# Recognition of a SnoaL-like domain by an antibody Fv

A glutamate projects from the first helix of a bacterial SnoaL-like domain protein, and an antibody loop gathers around it, offering backbone hydrogen bonds. All structures and binding effects described here are computed, with none measured by experiment.

Target sequence: MESNSFVAAKNEQIELLRDGKPLEAFDAFFASSVQMYANDVLFADGAAEGRAKQEPFISAAQSIIGKIEDVVIDETRGLCAFRNLSQFVDGAGVAQQIDGLCWQRWDAGKVVEERYYDGEVMNALLKDGLLQDLAGHMTMKEAE

Starting Fv: VH: QITLKESGPTLVKPTQTLTLTCTVSGFSLAEYVVHWIRQPPGKALEWLGVIAFLDYKRYNAAFMSRLTITKDNSKNQVVLTMNNMDPVDTATYYCARGHADYTYLDYWGQGTLVTVSS VL: DIQMTQSPSSLSASVGDRVTITCKASQDIWDDVAWYQQKPGKAPKLLIYDASNRHTGVPDRFSGSGYGTDFTFTISSLQPEDIATYFCQQDLIAPYTFGQGTKLEIK

Modelled complex:
Amino acid sequence: MESNSFVAAKNEQIELLRDGKPLEAFDAFFASSVQMYANDVLFADGAAEGRAKQEPFISAAQSIIGKIEDVVIDETRGLCAFRNLSQFVDGAGVAQQIDGLCWQRWDAGKVVEERYYDGEVMNALLKDGLLQDLAGHMTMKEAE
Amino acid sequence: QITLKESGPTLVKPTQTLTLTCTVSGFSLAEYVVHWIRQPPGKALEWLGVIAFLDYKRYNAAFMSRLTITKDNSKNQVVLTMNNMDPVDTATYYCARGHADYTYLDYWGQGTLVTVSS
Amino acid sequence: DIQMTQSPSSLSASVGDRVTITCKASQDIWDDVAWYQQKPGKAPKLLIYDASNRHTGVPDRFSGSGYGTDFTFTISSLQPEDIATYFCQQDLIAPYTFGQGTKLEIK
């Protein structure tokens, strides 16, 4: 029951991302207390800060196309990861490309922790088997 | 064991509303989605729309002013409603299963021919 | 909307022939192409997804290739049961448009 709720919500987030609607996905599925990291450096503490930092970039784009790949899930721990590819035309009409790896921890149908990786950090994590062992990034204790 | 089956009227008069139900078995609507597609006689397939995993919907803009897709996971049903039918809407209507990726349609229903005429 | 232009619109070939059908997208769609077979009076059946991957149970005489805008579907040795109409579909951006189809007949 909880597993189906997590799976459906995670899948709907991905659909919104593929449809070029990252702010709608954020608003629907990120917990108000979410902690967000970029290459393991704190990017935002809370959804309000995370949204404020992302919205100007997203709003300036003339178009956004997201391709989501390498989706993996750990249903029992509420974890997922995926590769988020974005091609967009910026406000000046220039084609740009982003390629990042998202790792997310979910609780009660909301993202409570997101870790975004790109560049060499992403490549190292892929080589080290992040997609095969999502729990290796958890800060939560299993015992308790 | 994966099955999809379209049901509903086979004859509709112009201006009437078409309602078709896709009943599925062998998979969960929490994990897979159902798309609606139609094929006018002798013509190409036309993608109509999809309802995602909760209530996010995507419709082909050509039809979106008169198209509604809903689902009931507990009944394993996805319902297509299309208002203001016209003879050009005569087609075989299919429901088909998409994956969490929404990329390709791996299982299709047998289809139901809907004729729109006076 | 992304247009999928399929060629040829019809094709006649002999058993054992290699058959090639092409599909051209109006914009870059990476490898987000599927190919379907539709036999007369039947629903479409998925053959190829992500441009080159065969769906479960599809014979290996069916193959696909391409990336970007130009895609190819091949039957390496045509069999009598392959009489059908074949469709490509882009599945990157809704509406997930289909090519107009290629009707394949046996000489």

Numbering is sequential along each chain. The glutamate is target E12, held by heavy-chain residues 53–56 of CDR-H2. Nearby, heavy-chain R58 pairs with target E15 and the CDR-H3 backbone meets target R18, while light-chain W30, D31 and D32 surround target K67. Each candidate is compared with the parent sequence, the best design so far, and its mutations are kept only where stated.

## 1. Heavy-chain R58Y, A100E, D101Y; light-chain W30H

These mutations are expected to reduce affinity sharply. They remove the arginine paired with target E15 and the indole lying against target K67 and Q87. No reliable binding mode emerges, and the blame cannot be apportioned.

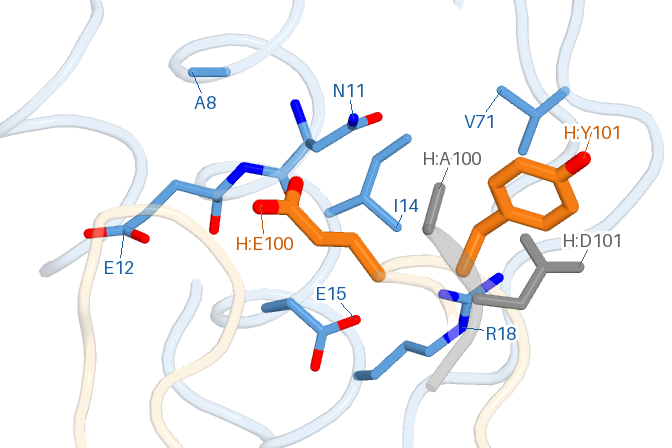
Heavy-chain D101Y and A100E are overlaid on the parent pose near target N11 and R18, with old side chains gray, new ones orange and target residues blue. Dashes in these pictures mark polar contacts in a single prediction; the text follows the consensus of the predictions, so the two can differ.

## 2. Heavy-chain L54F, R58A, D101N

This combination is expected to hurt badly. Alanine cannot reproduce the arginine's salt bridge to target E15, but with the complex poorly defined, that is only one possible cause.

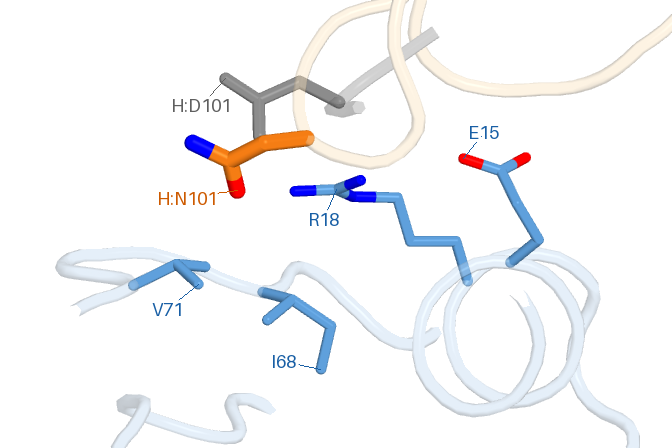
Heavy-chain D101N is overlaid on the parent pose near target R18 and V71.

## 3. Heavy-chain F53H

F53H is expected to reduce affinity. Phenylalanine covers target A8, N11, E12 and E15. Histidine hydrogen-bonds to N11 but gives up both glutamates, including the backbone bond to E12. The broader nonpolar ring apparently seats the loop better.

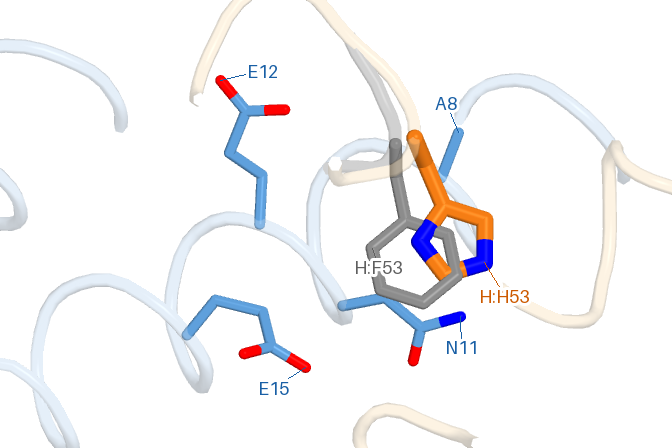
Heavy-chain F53H is shown with target A8, N11, E12 and E15.

## 4. Light-chain W30Y

On its own, W30Y is expected to hurt greatly. Tryptophan rests on target K67 and Q87, whereas the tyrosine variant cannot be placed with confidence. A hydroxyl may suit this packing site poorly.

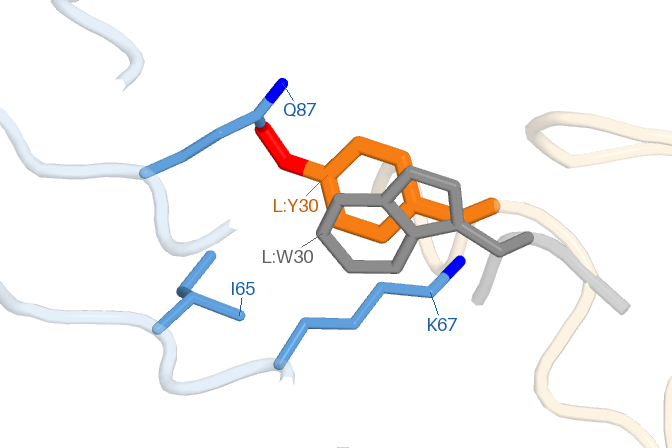
Light-chain W30Y appears with target I65, K67 and Q87.

## 5. Heavy-chain F53W, L54N, Y102I; light-chain D32E

A large reduction in affinity is expected from this set. It alters both the loop around target E12 and a salt-bridge partner of target K67. No dependable geometry shows which disturbance matters.

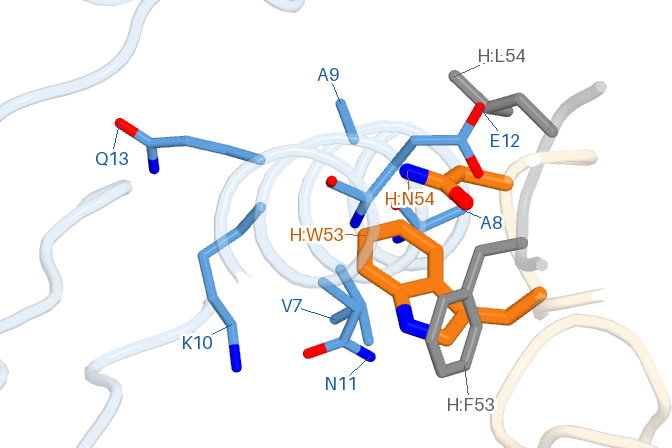
Heavy-chain F53W and L54N are overlaid on the parent pose near target A8, N11 and E12.

## 6. Heavy-chain L54R

L54R is expected to reduce affinity severely. Leucine lies against target E12 and F29; with arginine, the binding mode becomes uncertain. Despite the nearby acid, this spot seems to call for hydrophobic packing.

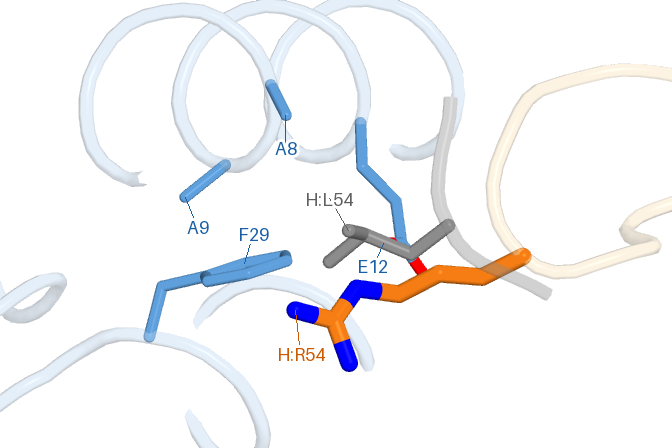
Heavy-chain L54R is shown beside target E12 and F29.

## 7. Heavy-chain A30W, A52E, D55H, D101E

Together, these mutations are expected to hurt. The tryptophan gains packing against target N4 and A8, but heavy-chain E52 brings negative charge close to target E15, and heavy-chain E101 loses the backbone bond to target R18. Either cost could outweigh the gain.

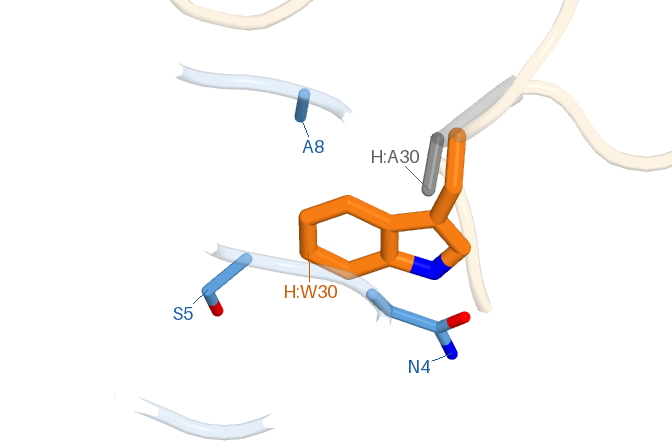
Heavy-chain A30W appears with target N4, S5 and A8.

## 8. Heavy-chain A52Q

A52Q is expected to hurt considerably. Alanine fits against target E15, and its replacement leaves no trustworthy model of the complex. Crowding is plausible, though the similarly sized glutamate is accommodated in candidate 7, so size is an incomplete explanation.

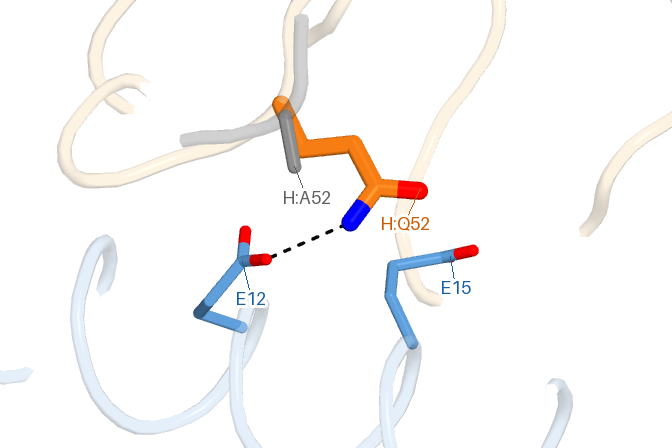
Heavy-chain A52Q is drawn with target E12 and E15.

## 9. Heavy-chain L54F

Tried alone, L54F is expected to reduce affinity greatly. Phenylalanine keeps leucine's contacts with target E12 and F29 and adds target A8 and A9. These contacts do not explain the loss: touching more of the target need not mean fitting it better.

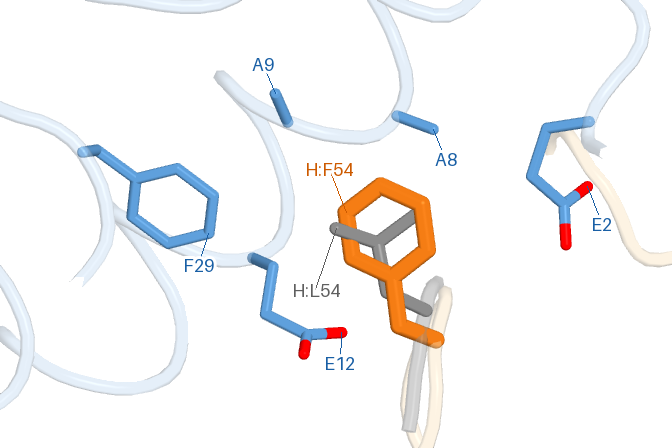
Heavy-chain L54F is shown among target A8, A9, E12 and F29.

## 10. Heavy-chain G98H

G98H is expected to enhance affinity, and it joins the parent sequence. Glycine makes no lasting contact, and histidine only grazes target E15. The benefit may be indirect, since heavy-chain L54 now reaches target A8 and heavy-chain R58 shifts its salt bridge from target E15 to D19, albeit near positively charged target K21.

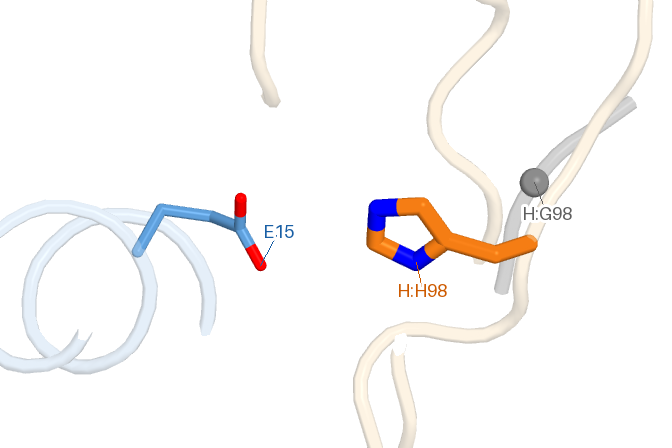
Heavy-chain G98H appears with target E15.

## 11. Heavy-chain A100L

A100L is expected to hurt. Leucine preserves alanine's packing against target N11 and its backbone bond to target R18. Heavy-chain H98 gains a hydrogen bond to target E15, but heavy-chain D101 leaves target V71, suggesting that the bulk displaces the loop.

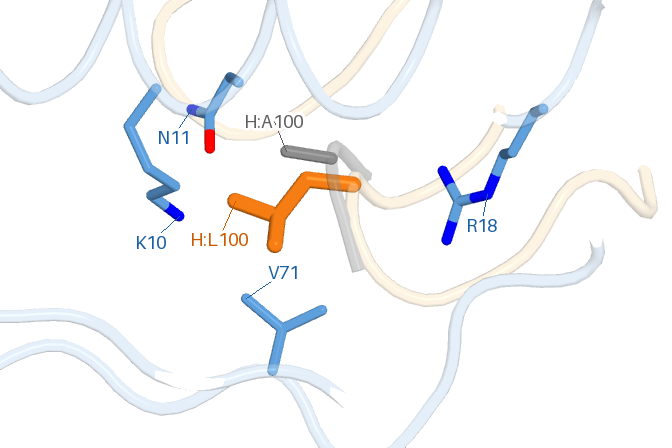
Heavy-chain A100L is shown with target N11, R18 and V71.

## 12. Heavy-chain A30L

A30L is expected to leave affinity essentially unchanged, so the parent sequence stands. Both residues bond to target N11 through the backbone, which may explain the tolerance. Elsewhere, light-chain I93 loses touch with target I65.

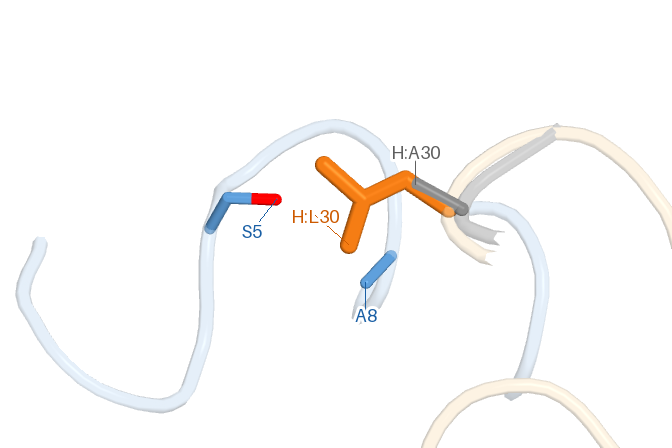
Heavy-chain A30L is drawn near target S5 and A8.

## 13. Heavy-chain A30L, V33L; light-chain W30M, D32N

This set is expected to help, and all four mutations carry forward. Heavy-chain L33 leans on target E15, which valine scarcely reaches. Flexible, nonpolar light-chain M30 retains target K67 and Q87, while light-chain N32 replaces a salt bridge to K67 with a hydrogen bond. Since A30L alone is neutral, the gain probably involves the other mutations, though none is isolated.

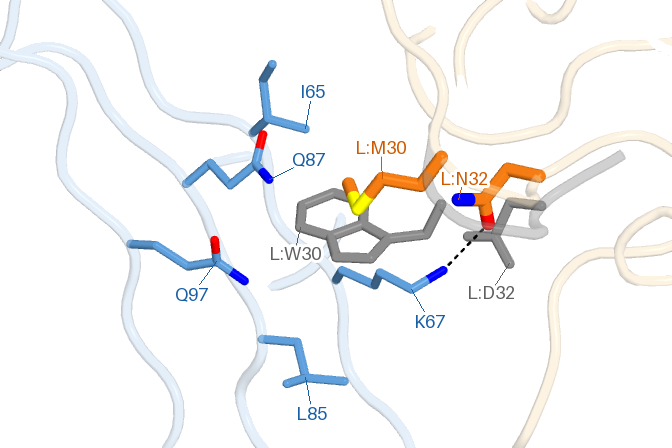
Light-chain W30M and D32N appear with target K67, L85 and Q87.

## 14. Heavy-chain L29F, A52S; light-chain A94K

Enhanced affinity is expected from this trio, which enters the parent sequence. Light-chain K94 forms salt bridges with target E15 and D19, where alanine has no stable contact. Heavy-chain S52 trades packing on E15 for a hydrogen bond to target E12, and heavy-chain F29 stays off the interface. E12 also gains heavy-chain R58 as a partner while losing backbone bonds from heavy-chain D55 and Y56. Better charge pairing plausibly contributes, but the credit belongs to the group.

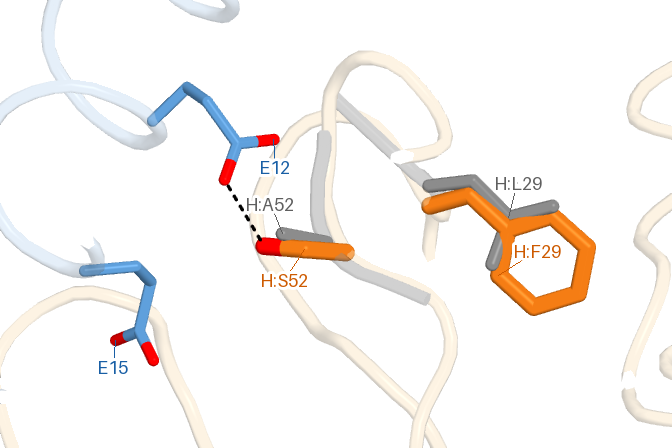
Heavy-chain A52S and L29F are shown with target E12 and E15.

## 15. Heavy-chain L30E, D101Y; light-chain M30F, K94S

These mutations are expected to reduce affinity steeply. Light-chain S94 hydrogen-bonds to target D19 but forfeits lysine's salt bridges, and heavy-chain E30 loses packing against target V7 and A8. Both new aromatic residues preserve their predecessors' contacts, so the lost charge pairing and hydrophobic cover are the likelier causes.

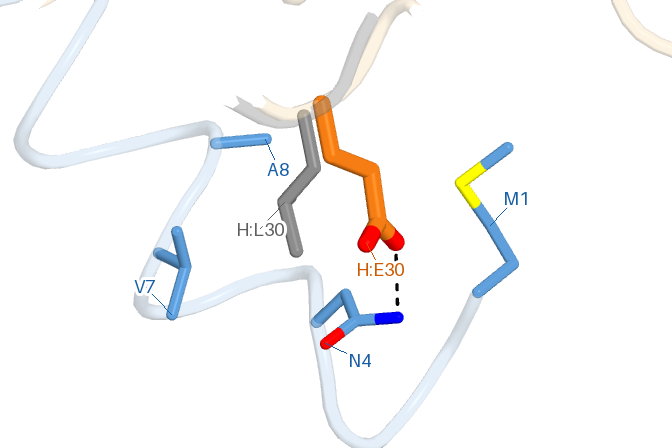
Heavy-chain L30E appears with target N4, V7 and A8.

## The resulting design

Candidate 14 is the best overall, with predicted binding far better than that of the starting Fv. It carries heavy-chain L29F, A30L, V33L, A52S and G98H, and light-chain W30M, D32N and A94K.

Final Fv: VH: QITLKESGPTLVKPTQTLTLTCTVSGFSFLEYLVHWIRQPPGKALEWLGVISFLDYKRYNAAFMSRLTITKDNSKNQVVLTMNNMDPVDTATYYCARHHADYTYLDYWGQGTLVTVSS VL: DIQMTQSPSSLSASVGDRVTITCKASQDIMDNVAWYQQKPGKAPKLLIYDASNRHTGVPDRFSGSGYGTDFTFTISSLQPEDIATYFCQQDLIKPYTFGQGTKLEIK

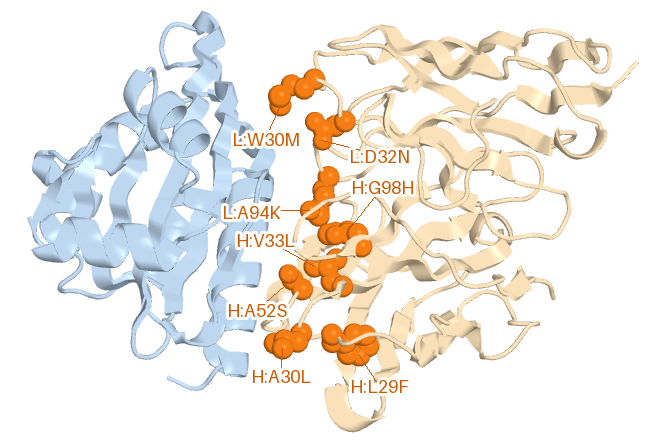
The whole complex shows the target in pale blue and the Fv in pale orange, with mutated side chains as orange spheres.

## What the target asks of a binder

The predictions favor positive charge facing target E12, E15 and D19, supplied by heavy-chain R58 and light-chain K94. Along the same helix they favor closely fitted nonpolar groups, especially heavy-chain F53 and L54, supported by heavy-chain L30 and L33. Small residues suit heavy-chain positions 52 and 100, histidine suits heavy-chain 98, and the CDR-H3 backbone should keep its hold on target R18. Around target K67, the preferred design combines nonpolar light-chain M30 with polar D31 and N32, although preferences drawn from grouped mutations remain tentative.

The predictions argue against acid at heavy-chain 52, histidine at heavy-chain 53, arginine or phenylalanine at heavy-chain 54, tyrosine at light-chain 30, and removing the basic side chains that meet the acidic helix.